Client: The target is the DNA N-6-adenine-methyltransferase of Haemophilus phage HP1: MMTKSNTKKSDKDLWATPWWVFHYAEQYFNIKFDLDTCAMEHNTKVKNFITPEQNTLTADWQGRYCWMNPPYSNPLPFVLRAISQSVLHNKTVVMLLNVDGSTKWFDMCVRNAKEIVYITNSRIPFINNETGEETDQNNKPQMLVLFEPKAPYGSLKSSYVSLHEMKEKGMLQ

The starting design is a 70-residue minibinder: DSDEEDAERLRALRRLADAFGEFLEDLAEAGRTDPAEDARVLRRIRRAIRGLDREALSAALREVIRKARR

Structure prediction before any mutation:
């Protein structure tokens, strides 16, 4: 936790992903996640998870279908970790990231992902872990990024879902 | 064919190592890292990739993260 905009700990300590985002990702990609790579007990989406203290950048990933909502202050090492886990260890990884097209980590996603799903027409209302309330302080759109073993380099499929449709489908389970 | 799959994995990891190099170059240009130390970490990453050595790659990635946090 080392950026000028991050005056406390990781962004994950304050904000959680709504469950319907996670469920949408499972349905859309037709996978069942068996590891949450960046979580704490109170906000994990999967029983099997890696905490900040365990550090997903160094810990062994004990799962094949991995969900990753990493700290947003410095995404590049996490993007690199996800790609290396996919290539070296035959894992499927879905990341939830901001859309920020001028960054190197976004370029890495475009070059290496099998699919990116852009969330349109609004922004994910992340949940404040302290109050349980949704926030409207999210000033960037998000995307789901699929890294899959053996995906050809440069073969990206770009897809789009409105936030409303994501919520509807994710709440159906 | 598993040989062609391994070759594709090696090419993907080499491109990843190049991306690490670009990242470290940016940090060095900003005065946040020492290029000689960065070169040593990149050699470790490339060696780990050639050997498909998960533990060595994990250690090298940890070192890059430490540099990014300064």
């Amino acid at each position: 936790m080392m950026t000028k905009s991050n005056t406390k700990k990781s962004d994950k300590d304050l904000w959680a992903t709504p469950w319907w985002v996670f469920h949408y990702a499972e349905q859309y990609f037709n996978i069942k996640f068996d590891l949450d790579t960046c979580a704490m007990e109170h906000n994990t989406k999967v029983k099997n998870f890696i905490t900040p203290e365990q550090n997903t950048l160094t810990a062994d990933w004990q799962g094949r279908y991995c969900w990753m909502n990493p700290p947003y202050s410095n995404p590049l090492p996490f993007v690199l970790r996800a790609i290396s886990q996919s290539v070296l260890h035959n894992k499927t990884v879905v990341m939830l990231l901001n859309v920020d097209g001028s960054t190197k980590w976004f370029d890495m996603c475009v070059r290496n992902a099998k699919e990116i799903v852009y969330i349109t027409n609004s922004r994910i209302p992340f949940i404040n872990n302290e109050t349980g309330e949704e926030t409207d302080q999210n000033n960037k759109p998000q995307m789901l990024v699929l890294f899959e073993p053996k995906a050809p380099y440069g073969s990206l499929k770009s897809s789009y879902v409105s936030l409303h449709e994501m919520k509807e489908k994710g709440m159906l389970q | 064919d598993s040989d062609e799959e391994d070759a594709e994995r090696l090419r993907a990891l080499r491109r990843l190592a190049d991306a690490f190099g670009e990242f470290l170059e940016d940090l060095a240009e900003a005065g946040r890292t020492d290029p000689a130390e960065d070169a040593r970490v990149l050699r470790r990453i490339r060696r780990a990739i050639r050997g498909l050595d998960r533990e060595a790659l994990s250690a090298a990635l940890r070192e890059v993260i430490r540099k990014a946090r300064r």

How does it sit?

Consultant: All structures and binding outcomes here are computed predictions, not measurements. The binder lays its first and third helices against a mostly helical site. On helix 1, Leu13, Leu16, Phe20 and Phe23 cover a strip including the target's Leu76, Leu80, Val87 and Leu88. On helix 3, Ile65 rests against the target's Leu57 and Pro77.

Client: What does R62D do?

Consultant: The binder's Arg62, on helix 3, lies against target Thr58. Predicted affinity is about unchanged, so the starting design remains the parent. Asp62 forms a salt bridge with target Arg81, perhaps trading one useful contact for another.

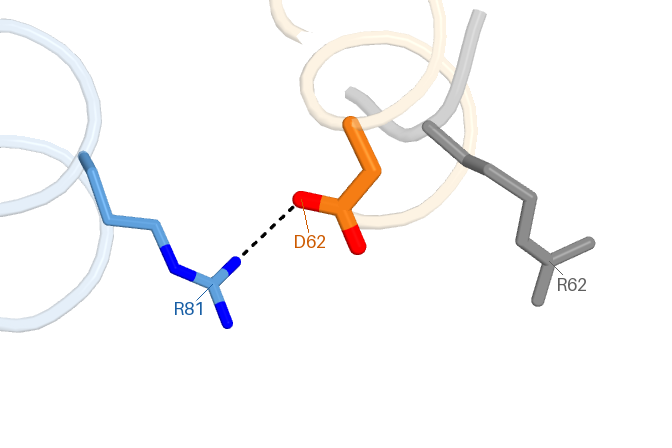
R62D near target Arg81, with the old binder overlaid on the new pose, the old side chain gray, the new one orange and target residues blue. In every panel, a dashed line is a polar contact in that particular model; the text follows the consensus of the predictions, so the two can differ.

Client: And S58D?

Consultant: Ser58, on binder helix 3, only grazes the target's Leu57, Thr58 and Arg81. The modelled interface improves, and this variant becomes the parent. Asp58 makes a salt bridge to target Arg81, hydrogen-bonds to His89 and touches Leu88. A carboxylate probably suits this basic, polar patch better than a small hydroxyl.

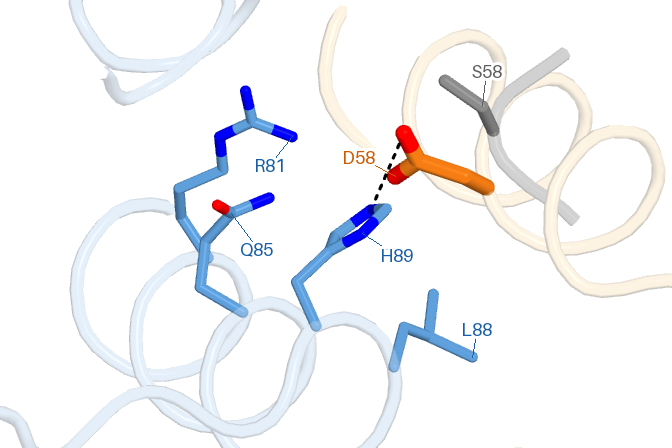
S58D with target Arg81, Gln85, Leu88 and His89, the old binder overlaid on the new pose.

Client: What about D26Q?

Consultant: Asp26, on binder helix 1, forms a salt bridge with target Lys104. Predicted affinity is lower, so Asp26 stays. Glutamine still touches the lysine but is neutral, which suggests that the charge matters.

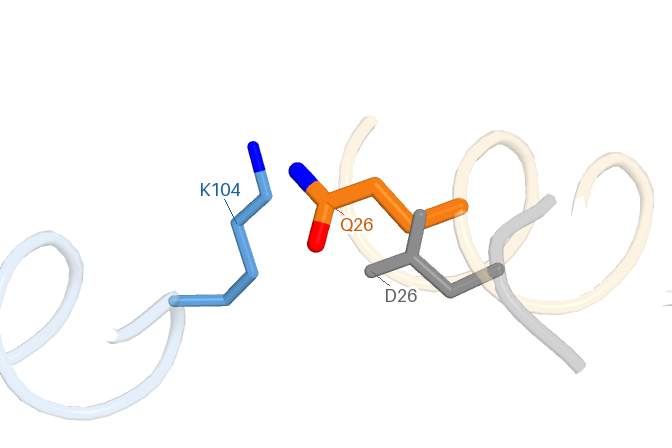
D26Q beside target Lys104.

Client: How do R9M, D58E and R69A fare together?

Consultant: The binder's Arg9, on helix 1, hydrogen-bonds to the backbone of target Val87 and Leu88. Asp58 engages target Arg81 and His89, and Arg69, on helix 3, skims target Asn55. The modelled interface is comparable, and the parent stands. Glu58 keeps the aspartate's partners and adds a hydrogen bond to target Gln85, Met9 hardly reaches Val87, and Ala69 meets target Met2 and Pro77. Either acid seems acceptable at 58, though opposing effects could be cancelling.

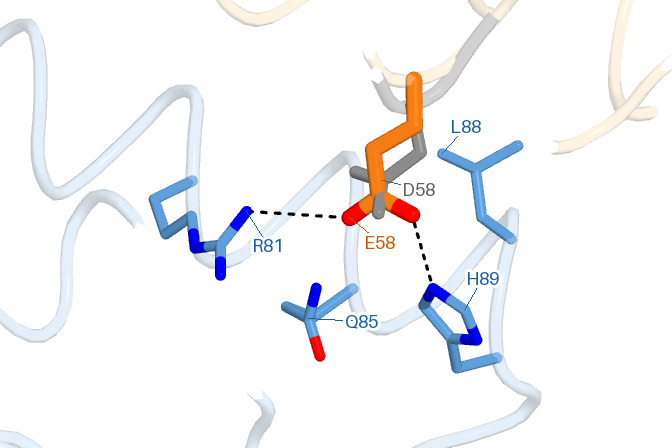
D58E among target Arg81, Gln85, Leu88 and His89.

Client: What happens with R9E?

Consultant: This replaces the same arginine that bonds to the target backbone at Val87 and Leu88. Predicted affinity is much higher, and the mutation is carried forward. Glu9 has no lasting target contact, while the binder's Arg54 picks up a bond to the Val87 backbone and its Leu16 reaches Leu88. The helices may settle differently, but the contacts do not readily explain so large a gain.

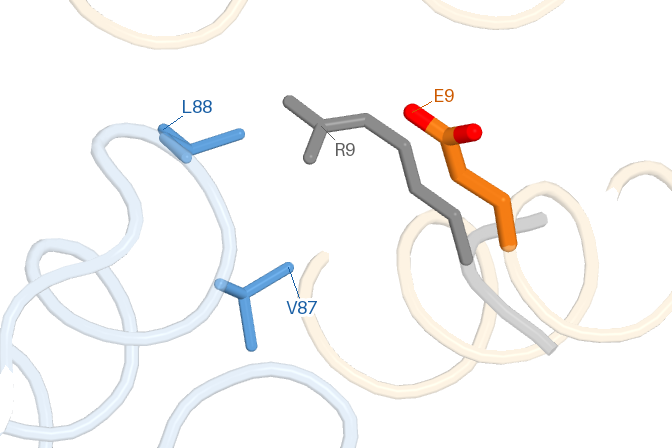
R9E with target Val87 and Leu88.

Client: What about R15W, R54I and R62K?

Consultant: Arg15, on binder helix 1, rests on target Tyr153. On helix 3, Arg54 bonds to the backbone of target Val87 and Leu88, while Arg62 bonds to that of target Thr58 and pairs with Asp60. This variant is expected to be a far weaker binder and is set aside. It has no reliable pose from which to read contacts. Lost arginine hydrogen bonds may contribute, but no single mutation can be blamed.

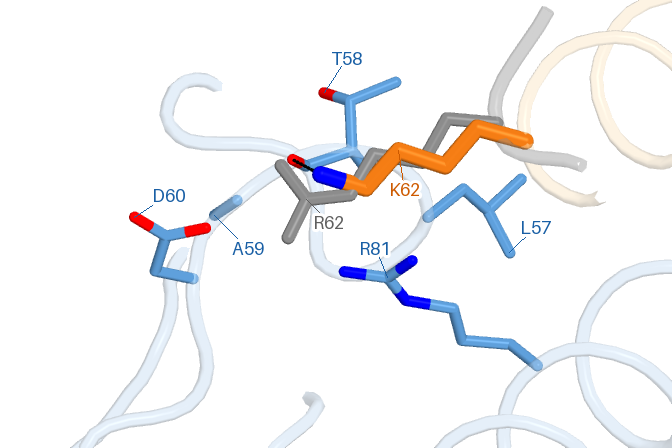
R62K with target Thr58, Asp60 and Arg81.

Client: And F20T?

Consultant: Phe20, on binder helix 1, covers target Leu80 and Ser84. The modelled interface deteriorates sharply, so the parent keeps phenylalanine. Thr20 scarcely reaches Leu80, and the binder's Asp58 loses its salt bridge. The small, polar side chain probably leaves a hydrophobic gap, and it is also less suited to a helix.

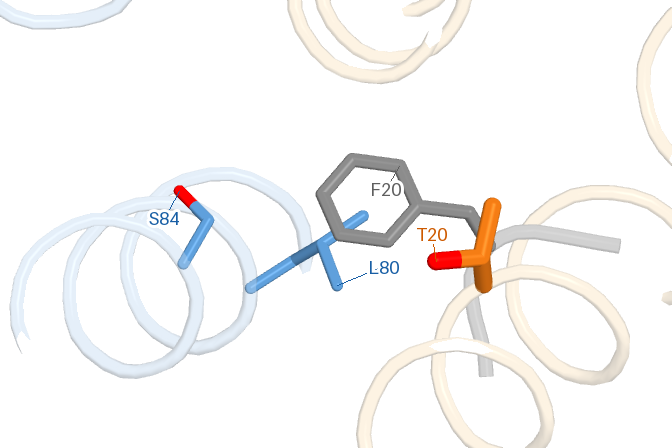
F20T beside target Leu80 and Ser84.

Client: What do L16V, F23M and R69H do?

Consultant: On binder helix 1, Leu16 touches the target's Ile83, Ser84, Val87 and Leu88, and Phe23 its Leu76 and Leu80. Arg69 still skims target Asn55. Predicted affinity is similar, leaving the parent in place. The pose shifts: Val16 retains only Val87, Met23 adds target Lys104 and Met108, and His69 meets target Thr3, Leu57 and Pro77. These additions may offset the packing lost at 16.

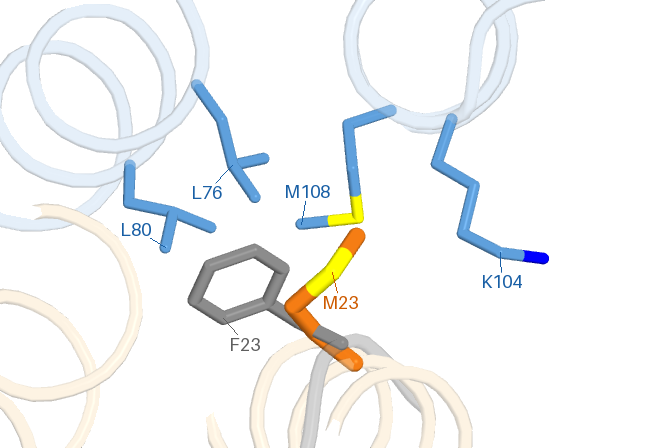
F23M with target Leu76, Leu80, Lys104 and Met108, the old binder overlaid on the new pose.

Client: How does R62F compare?

Consultant: The binder's Arg62 engages target Thr58 and Asp60, although it lies near the similarly charged Arg81. Predicted affinity is lower, and the mutation is dropped. Phe62 touches Thr58 but can make neither the hydrogen bond nor the salt bridge, which probably outweighs any relief of repulsion.

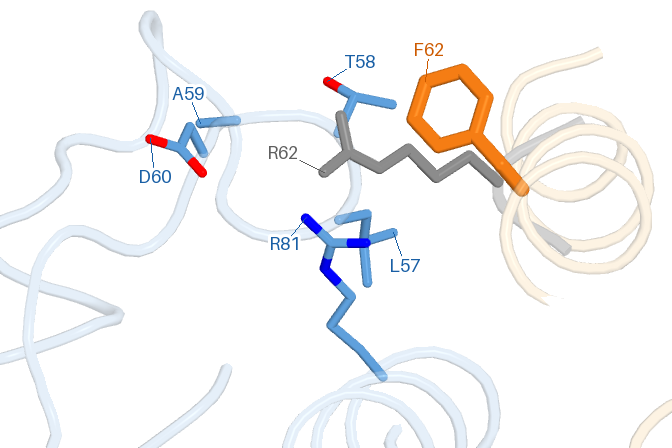
R62F with target Thr58, Asp60 and Arg81.

Client: And R62L?

Consultant: It replaces the same arginine, with its links to target Thr58 and Asp60. The modelled interface deteriorates here too, so Arg62 stays. Leu62 merely rests on Thr58 and, as with phenylalanine, the binder's Asp58 loses its bridge to Arg81. Since aspartate is tolerated in the starting design, this position may prefer a side chain able to pair with a nearby charge.

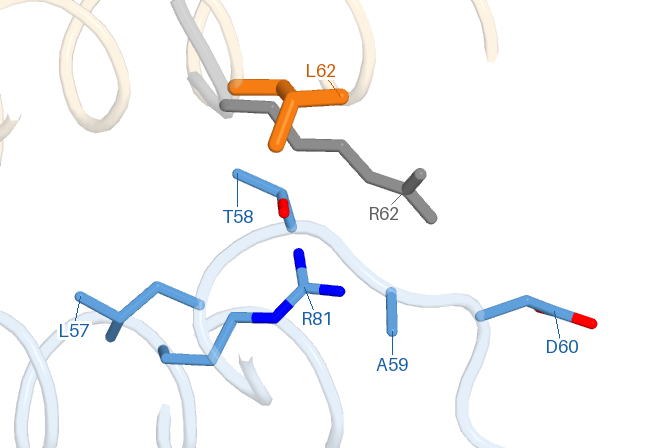
R62L with target Thr58, Asp60 and Arg81.

Client: What about A28D, E37D and R50D?

Consultant: Ala28 is on binder helix 1, Glu37 and Arg50 are on helix 2, and none steadily touches the target. Predicted affinity is slightly lower, so the parent is retained. The aspartates find no lasting partners either, leaving no direct explanation. Aspartate's low helix propensity is one possibility.

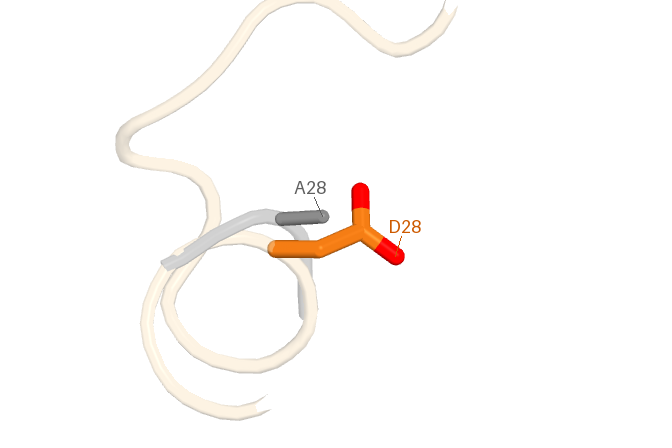
A28D, with no target residue near enough to draw.

Client: How about L16W, R54V and D58Y?

Consultant: The binder's Leu16 and Arg54 both engage target Val87 and Leu88, and its Asp58 holds Arg81 and His89. The variant is expected to be a much weaker binder and is not kept. Its placement is too uncertain to assign contacts. Crowding by large rings and loss of polar bonds are plausible causes, but cannot be separated.

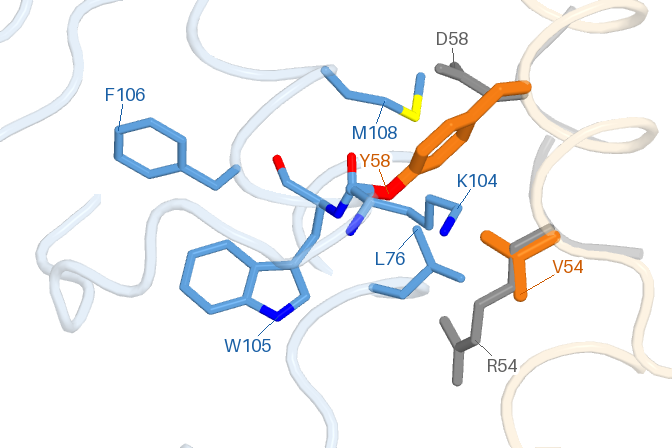
D58Y and R54V with target Leu76, Lys104, Trp105, Phe106 and Met108, the old binder overlaid on the new pose.

Client: What does I65Y do?

Consultant: Ile65, on binder helix 3, lies against target Leu57 and Arg81. Predicted affinity holds about level, and isoleucine stays. Tyr65 touches target Leu57 and Pro77 and hydrogen-bonds to the backbone of Pro77 and Arg81. The binder's Leu16 and Phe20 lose some packing, which may cancel any benefit.

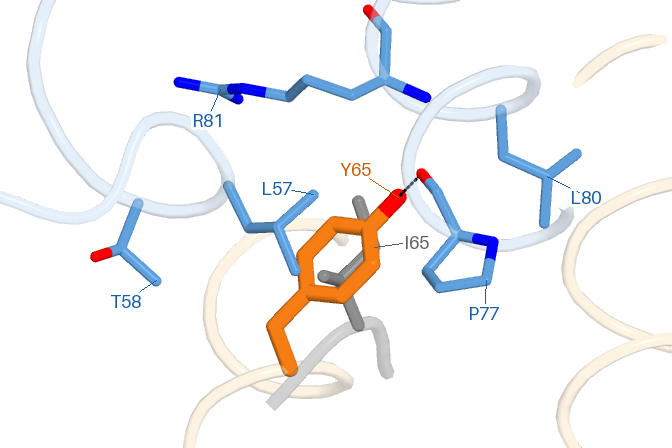
I65Y among target Leu57, Pro77, Leu80 and Arg81.

Client: And A19Q, F23V and R69A?

Consultant: On binder helix 1, Ala19 just brushes target Leu80 and Met108, and Phe23 covers Leu76 and Leu80. Arg69 has only its glancing contact with target Asn55. The modelled interface improves greatly, making this the parent. Gln19 lies along target Arg111 and hydrogen-bonds to Asn112, Val23 fits against target Leu80, Lys104 and Met108, and Ala69 meets target Pro77. The binder's Glu22 also gains a salt bridge to Arg111. Smaller residues at 23 and 69 may let the helices seat closer while glutamine extends the interface, but the credit belongs to the combination.

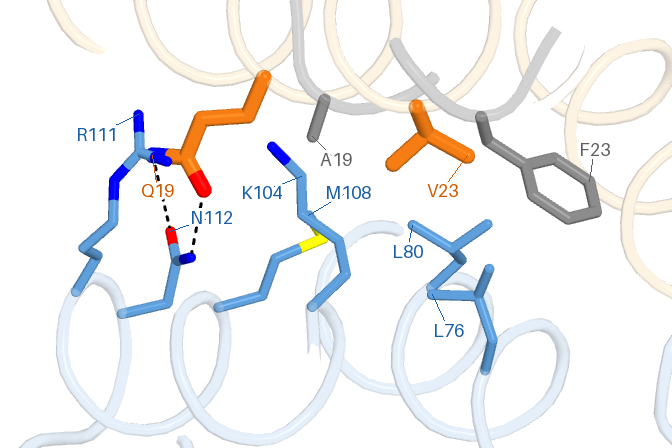
F23V and A19Q with target Leu76, Leu80, Lys104, Met108, Arg111 and Asn112.

Client: Which design is best overall?

Consultant: The one carrying R9E, A19Q, F23V, S58D and R69A, whose predicted affinity is far higher than the starting design's: DSDEEDAEELRALRRLADQFGEVLEDLAEAGRTDPAEDARVLRRIRRAIRGLDREALDAALREVIRKAAR

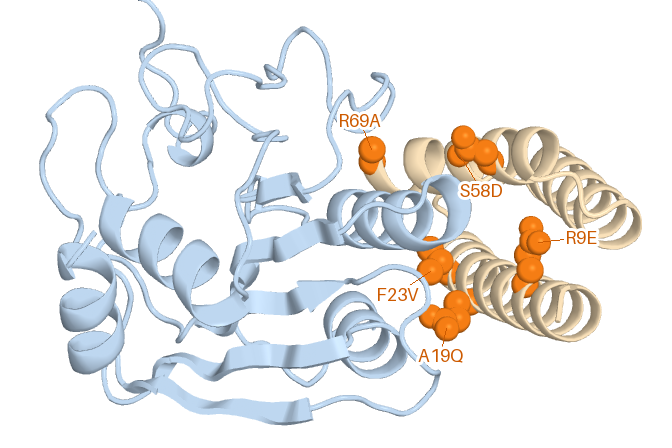
The final complex, with the target pale blue, the binder pale orange and side chains that differ from the start as orange spheres.

Client: So what does this target want from a binder?

Consultant: The predictions favor a hydrophobic center with polar partners around it. The binder's Leu16, Phe20, Val23, Leu57 and Ile65 cover the target's Pro77, Leu80, Val87, Leu88 and Met108. Position 20 appears to need a large nonpolar side chain, whereas 23 and 65 accept more variety.

Around that center, they favor acids at binder position 26, facing Lys104, and at 58, facing His89 and Arg81, although the Arg81 bridge is absent from the final model. They also favor glutamate at 9, for unclear reasons, and Gln19, Val23 and Ala69 as a set. They argue against neutralizing Asp26, putting threonine at 20 or making 62 hydrophobic, and, less specifically, against combining bulky new rings at the interface with the loss of Arg54.